Shaping a minibinder for a YkgJ family cysteine cluster protein

The surface to be covered is a helix bearing both hydrophobic and charged side chains, together with neighbouring strands and loops. It belongs to our target, a YkgJ family cysteine cluster protein from a Pyrinomonadaceae bacterium.

Target sequence: MDQQRSEFGFPRTTCSCSACANNCRNLPGMLIPDDVARIARHLGYTDVMEFSRENLLASPGAIVLRDNQQVRIPTLVPQRGADGACKFLQNDLCTIHSVSPYGCAFFSEHESRTVGDKKSILGLIHITRDHQTNGRYSRIWSMLDSTNLKAIPPEAIRQRMRETSNSLSNSQPLPRASKPAAEPKHSGP

The binder has 64 residues, forming two helices and a loop at its tail.

Starting binder: SEFDEIYKEFIKFDQEFDKIYDEARKSGGDSEKSREKLRKAWQKFLRLFQQFLNYAGLGVLYNR

Here is the predicted structure of the unmutated complex.
């Protein structure tokens, strides 16, 4: 039975294999606005700002085109630990798997690139809406913004979207949905 | 208001895209009609995203 967080409108991945864990190691996924309070509450914080200062970074975010100009959509991402991996990755397991960020929860090395790119754009829609309305996510981002923060370049996401468009034109077989029925090793909550 | 309307249209089409993708996946992607329908759906998805960005009056977008 798929675990689904209704706020996203699609099931989250339940995969915990080593390939999916490597994504947490190398490219910690972005949060969307609903993730901030959810993860903070799971970790026992009563103050979302304190959670954010201790656990998140302000990323310059994804590059997109707006009227043929390159602009970035600012995002919040997990801090990295001393080994350079997502701080929530401990002993090859995500310590917040049950409430993991949008960028982690709904992507899998076993899904098609088209599905991944679509989900990335959907997440950016939610983030952009928060920035447009000067919501809490946007204000947290501004509070965390500093000259010393390193950003994960969004070039790979944009190039990936371009490659997805090309692959649909190249008549390649679509991958079948392959969803391991993996049970989480530990339940957060 | 135009921003809210584009947002709603995008969310609605997102669900339709999933149906089109599932149809193409069930056929294995072998049908030219299914593949073309999916390609057109992806192009529309990207166009709606562009429209969304065009109506967003974002003061926080960075030019880099």
């Amino acid at each position: 039975m798929d675990q689904q967080r209704s706020e996203f409108g699609f099931p989250r991945t339940t995969c915990s294999c080593s390939a999916c864990a490597n994504n947490c190691r190398n490219l910690p996924g972005m949060l969307i606005p609903d993730d901030v309070a959810r993860i903070a509450r799971h970790l026992g914080y009563t103050d979302v700002m304190e959670f954010s200062r201790e656990n998140l970074l302000a990323s310059p975010g994804a590059i997109v085109l707006r009227d043929n100009q390159q602009v970035r959509i600012p995002t919040l991402v997990p801090q990295r630990g001393a080994d350079g991996a997502c701080k929530f990755l401990q002993n090859d397991l995500c310590t917040i798997h049950s409430v993991s960020p949008y960028g982690c929860a709904f992507f899998s090395e076993h899904e098609s690139r088209t599905v991944g790119d679509k989900k990335s754009i959907l997440g950016l829609i939610h983030i952009t809406r928060d920035h447009q309305t000067n919501g809490r996510y946007s204000r947290i981002w501004s509070m965390l913004d500093s000259t010393n923060l390193k950003a994960i370049p969004p070039e790979a996401i944009r190039q990936r979207m371009r490659e997805t468009s090309n692959s649909l034109s190249n008549s390649q077989p679509l991958p079948r949905a392959s969803k391991p029925a993996a049970e989480p090793k530990h339940s957060g909550p | 208001s135009e921003f809210d309307e584009i947002y709603k249209e995008f969310i609605k089409f997102d669900q339709e895209f999933d149906k089109i993708y599932d149809e193409a996946r069930k056929s294995g992607g072998d049908s030219e009609k299914s593949r073309e329908k999916l390609r057109k759906a992806w192009q529309k998805f990207l166009r709606l995203f562009q429209q969304f960005l065009n109506y967003a009056g974002l003061g926080v977008l960075y030019n880099r």

At the outset, binder Y7, F10, F45, F49 and F52 cover the hydrophobic patch around target I121 and I125, while binder D14 and D18 form salt bridges with target K118. Every structure here is computed, and every verdict on binding comes from a prediction about the interface, not a measurement. Each trial makes replacements in the best binder so far, the working design, and is compared with it.

What does R25->K, in the first helix, do?

Prediction: Affinity is expected to stay about the same. The arginine rests against target A177, while lysine keeps the charge but finds no lasting partner, suggesting that this contact matters little. R25 stays.

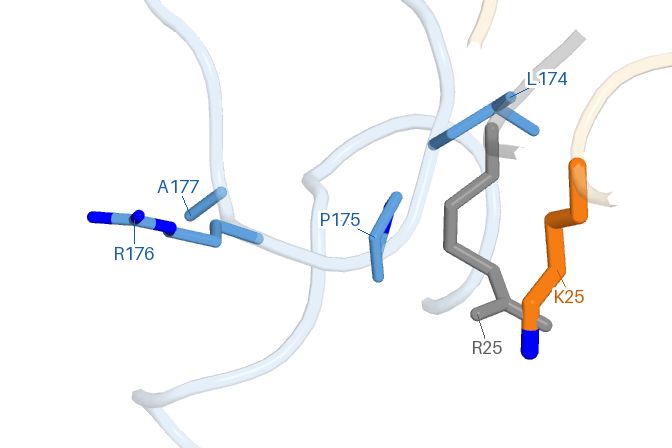
R25->K beside target L174, P175, R176 and A177, with the old side chain gray, the new one orange and target residues blue. Only one of the repeated predictions is pictured each time, with dashes for its possible hydrogen bonds; a bond that most other predictions lack is treated as absent in the text.

What follows from D18->V in the first helix, with Q50->K and L53->F in the second?

Prediction: These replacements are expected to reduce affinity greatly, and are dropped. Beforehand, D18 pairs with target K118, Q50 hydrogen-bonds to the backbone of target L65, and L53 lies against target V64. The variant cannot be placed reliably. Losing the salt bridge or crowding the strand could each be responsible.

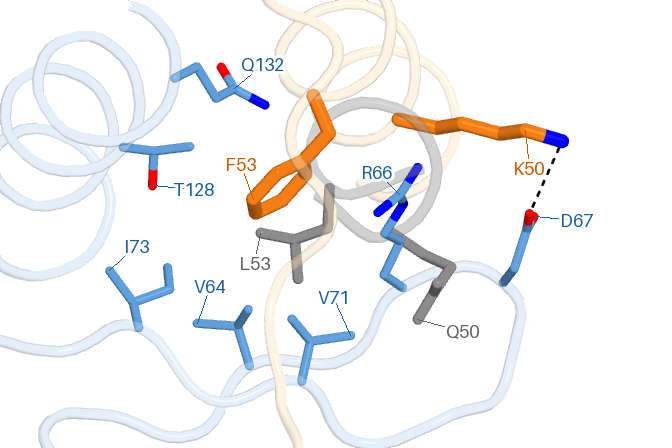
L53->F and Q50->K near target V64, R66, D67 and I73.

How about F10->L in the first helix, with L61->K and R64->Q in the tail?

Prediction: The set is expected to enhance affinity, and enters the working design. F10 touches target I121, L122 and I125, of which leucine keeps only I125. The tail replacements give up target V71 and a faint contact with target R72. The binder repositions, perhaps helped by the smaller leucine, but lost contacts alone do not explain the gain.

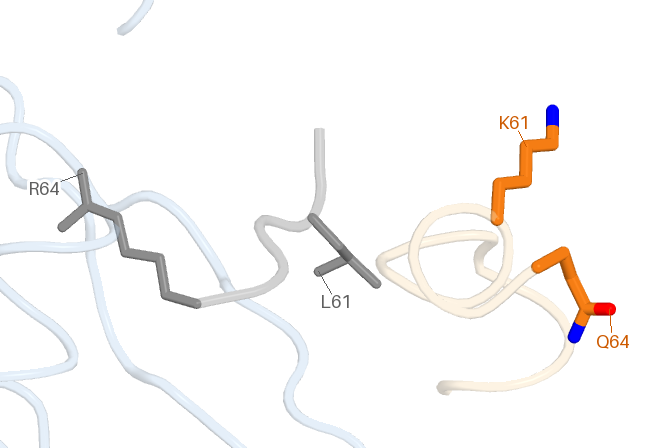
R64->Q and L61->K, with the old binder overlaid on the new pose.

What happens with F45->I alone, in the second helix?

Prediction: A large reduction in affinity is expected, so F45 stays. Its ring sits against target K118 and I121, whereas isoleucine only grazes them, and the binder moves. Being hydrophobic is apparently not enough here: the reach and flat face of the ring seem to matter.

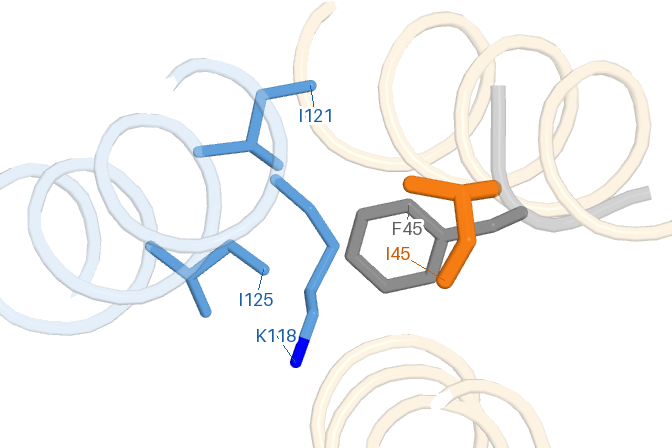
F45->I beside target K118, I121 and I125.

What if the reversal L10->F comes with L46->Y in the second helix?

Prediction: This pair is expected to reduce affinity sharply, and is discarded. Phenylalanine regains target L122. Where L46 just brushes target I121, tyrosine leans on it and hydrogen-bonds to the backbone of target L65. Yet the binder shifts and its F3 loses target Q132, so the added bulk may disturb the wider fit.

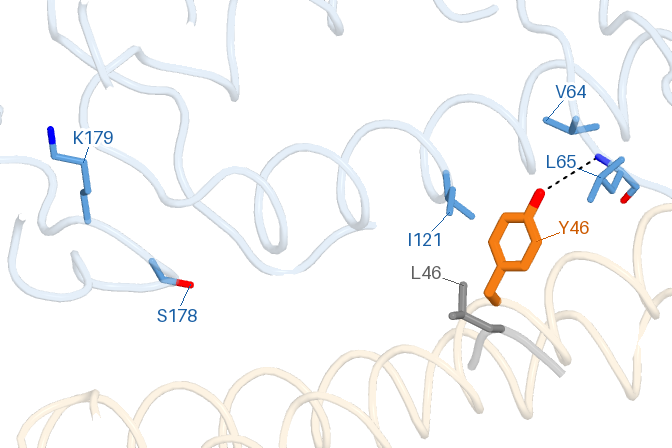
L46->Y near target V64, L65 and I121.

How does the binder respond to Y7->L, F45->Q and L46->I, spread over both helices?

Prediction: Expected affinity falls steeply, and none is kept. In the working design, Y7 covers target I125 and R129, F45 meets target K118 and I121, and L46 skims that same isoleucine. No dependable arrangement emerges for the variant. Removing two aromatic rings from the interface is a plausible cause.

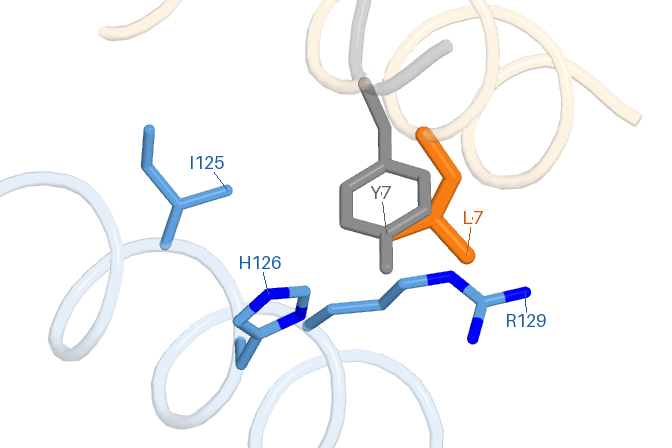
Y7->L near target I125, H126 and R129, with the variant overlaid on the earlier pose.

And F45->Q with the tail replacements A56->L and G59->V?

Prediction: These too are expected to reduce affinity greatly, and are set aside. A56 lightly touches target T128 and Q132, and G59 has no regular partner. The variant's placement is uncertain. Polar glutamine may suit target I121 poorly, though valine could also restrict a turn that glycine allows.

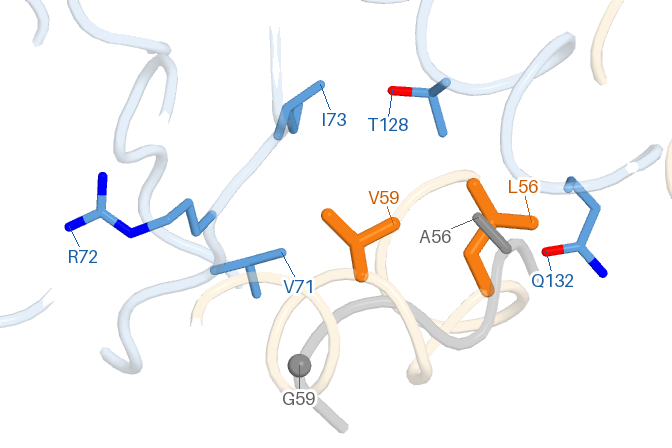
G59->V and A56->L near target V71, R72, T128 and Q132, with the variant overlaid on the earlier pose.

What comes of pairing F45->Q with V60->Y in the tail?

Prediction: Much lower affinity is expected, leaving the working design unchanged. V60 has no stable target contact at this stage, and the variant again lacks a trustworthy placement. F45->Q never appears alone, but with the isoleucine result it points to the missing ring as the likely problem.

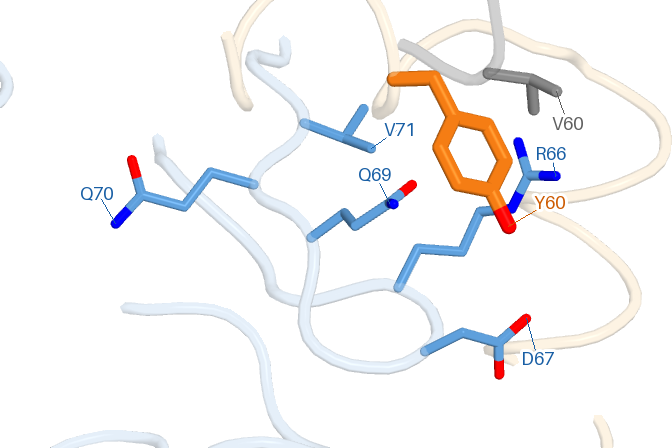
V60->Y near target R66, Q70 and V71, with the variant overlaid on the earlier pose.

What is the effect of D14->S in the first helix?

Prediction: It is expected to enhance affinity, and joins the working design. Aspartate forms a salt bridge with target K118 and touches target L122. With serine the binder resettles, and both side-chain and backbone hydrogen bonds link this position to the lysine. A small polar residue may allow a better fit, while binder D18 still offers a negative charge.

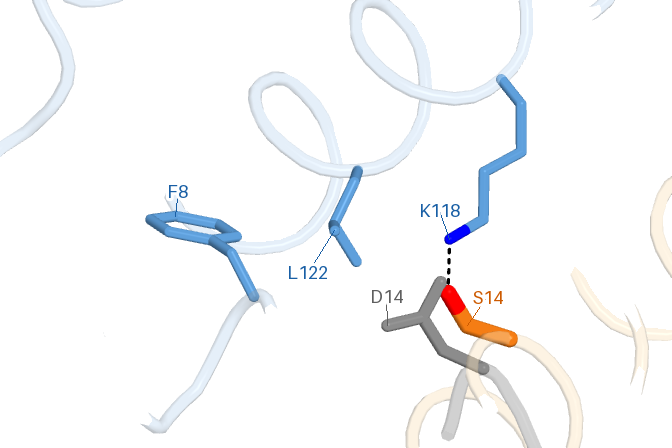
D14->S beside target F8, K118 and L122.

Where do Q50->M in the second helix and L58->F in the tail lead?

Prediction: Little change in affinity is expected, and neither is adopted. Methionine trades a hydrogen bond to the backbone of target L65 for contact with target R66. L58 touches target T128, and phenylalanine adds target P74 and H131. Meanwhile binder L53 loses target R66, so gains and losses may cancel.

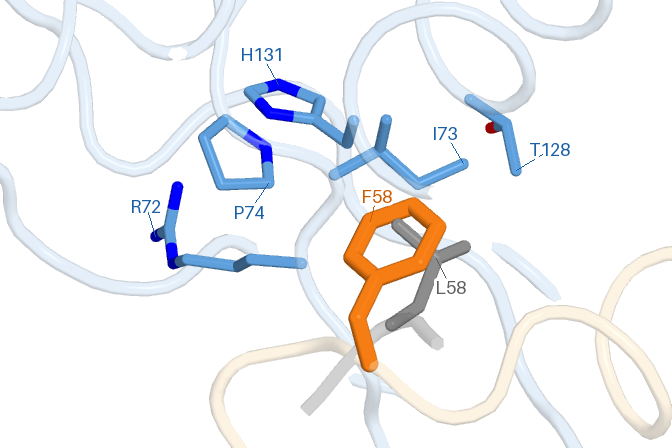
L58->F near target P74, T128 and H131.

What if L58->F comes instead with Y21->H in the first helix?

Prediction: The pair is expected to leave affinity roughly level, and is not retained. Histidine rests on target V115, as tyrosine does. F58 extends beyond target T128 to target I73, P74 and H131, and gains a backbone hydrogen bond with target R66. The contacts do not explain why no benefit follows.

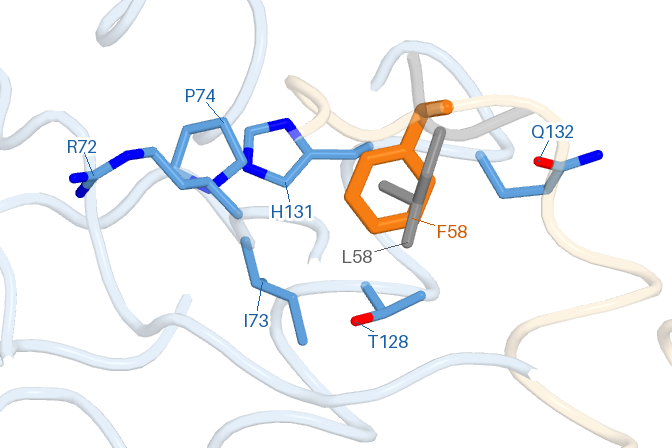
L58->F among target I73, P74, T128 and H131.

How do I6->L in the first helix and V60->S in the tail fare?

Prediction: They are expected to reduce affinity, so both are dropped. Position 6 has no persistent target contact either way. V60 by now lies against target R72 and P74, which serine lets go. Losing that nonpolar contact may outweigh the new ones made by binder Q50, Y62 and N63, although I6->L could contribute.

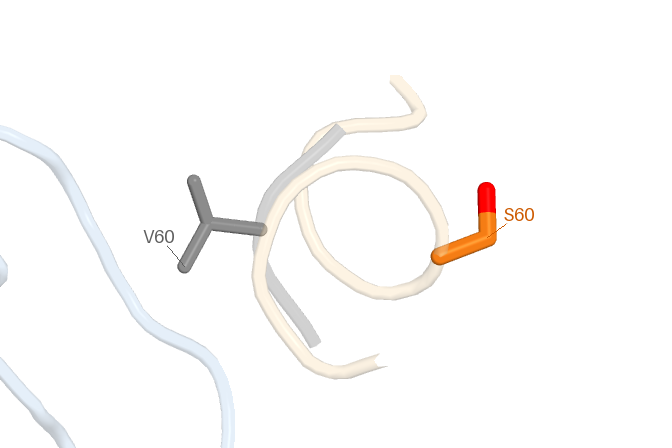
V60->S, with the old binder overlaid on the new pose.

What about F3->L, early in the first helix, together with L58->T?

Prediction: Expected affinity holds about steady, and the working design stands. F3 touches target R129 and Q132, and leucine keeps only the latter. Threonine loses the contact of L58 with target T128. As the binder moves, its Y7 meets target H126 and its S14 meets target L122, which may compensate.

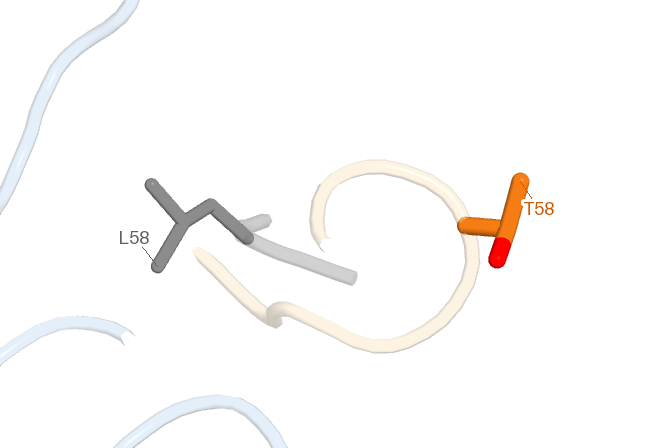
L58->T, with the old binder overlaid on the new pose.

What results from R39->E in the second helix alongside L58->F?

Prediction: Enhanced affinity is expected, and both enter the working design. F58 exchanges target T128 for target P74 and H131 and a backbone hydrogen bond with target R66, while binder V60 pairs backbone to backbone with target R72. Neither residue at position 39 holds the target, so the charge reversal may act indirectly. Since the other pairings of L58->F are neutral, credit belongs to the combination.

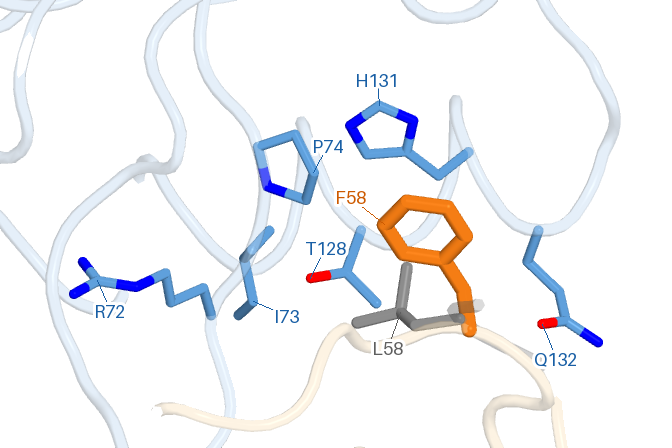
L58->F beside target R72, P74, T128 and H131.

What do Y21->H and Q50->M, one in each helix, do together?

Prediction: Affinity is expected to fall, and neither is carried forward. Position 21 keeps target V115, and methionine settles on target L65, which glutamine now only brushes. The binder shifts, however, and its tail loses backbone hydrogen bonds with target R66, R72 and Q132, a likely source of the decline.

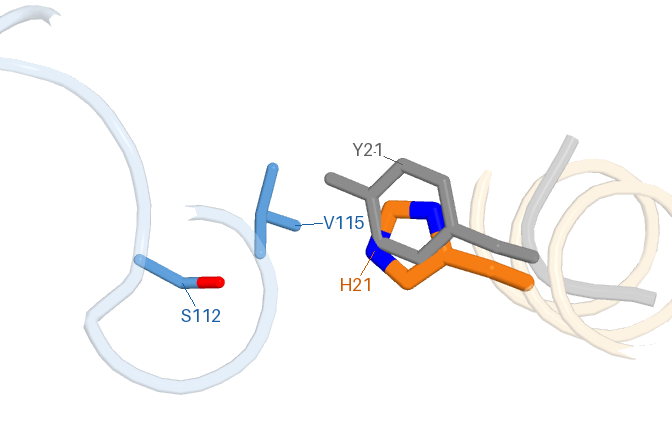
Y21->H near target S112 and V115.

And what does Q50->M do by itself?

Prediction: It is expected to reduce affinity, so Q50 stays. Glutamine lightly meets target L65, R66 and D67, while methionine presses against that arginine. Binder F49 gains target V64, but binder G57 loses its backbone hydrogen bond with target Q132. A polar side chain may better suit this partly charged edge.

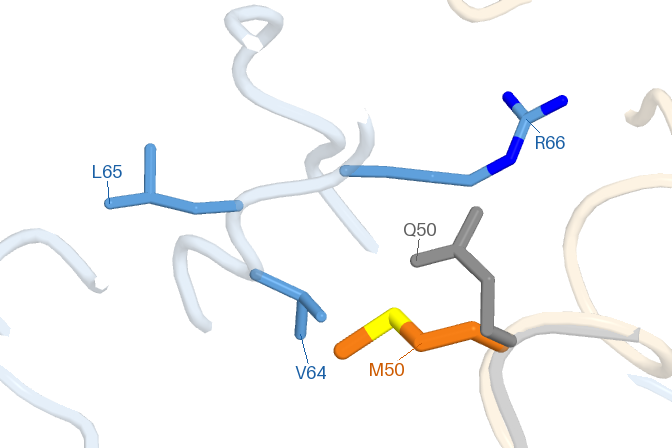
Q50->M near target V64, L65 and R66, with the old binder overlaid on the new pose.

The best design overall carries F10->L, D14->S, R39->E, L58->F, L61->K and R64->Q. Together they are expected to enhance affinity greatly over the start, and the interface is modelled with confidence.

Final binder: SEFDEIYKELIKFSQEFDKIYDEARKSGGDSEKSREKLEKAWQKFLRLFQQFLNYAGFGVKYNQ

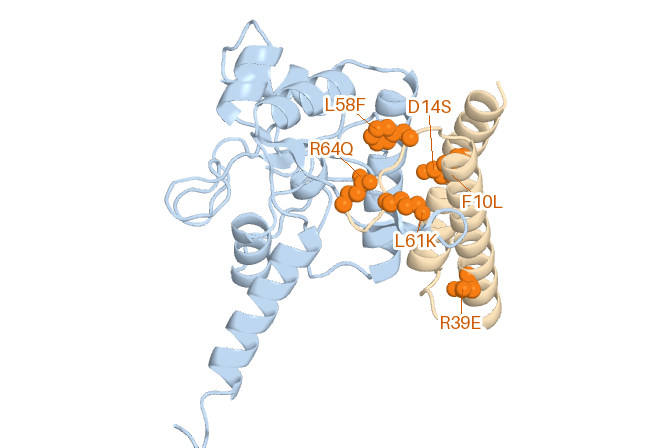
The final complex, with the target pale blue, the binder pale orange and side chains that differ from the start as orange spheres.

So what does this target want? The predictions favor an aromatic face over its helix, with binder Y7, F45, F49 and F52 gathered around target I121 and I125. The case for a ring is strongest at position 45. Around target K118 they favor a small hydrogen-bonding serine at binder position 14, accompanied by acidic D18 and the rings of F17 and W42.

In the tail, the favored design sets F58 against target P74 and H131, a replacement that gains in company with E39. Binder G57, F58, V60 and Y62 make backbone hydrogen bonds with target Q132, R66, R72 and Q70, respectively.

The predictions argue against isoleucine, and probably glutamine, at binder position 45, and against methionine at 50 once this tail is in place. They also disfavor enlarging positions 10 and 46 together and, less certainly, serine at 60. Extra local contact appears useful only when the helices and tail can still fit the target together.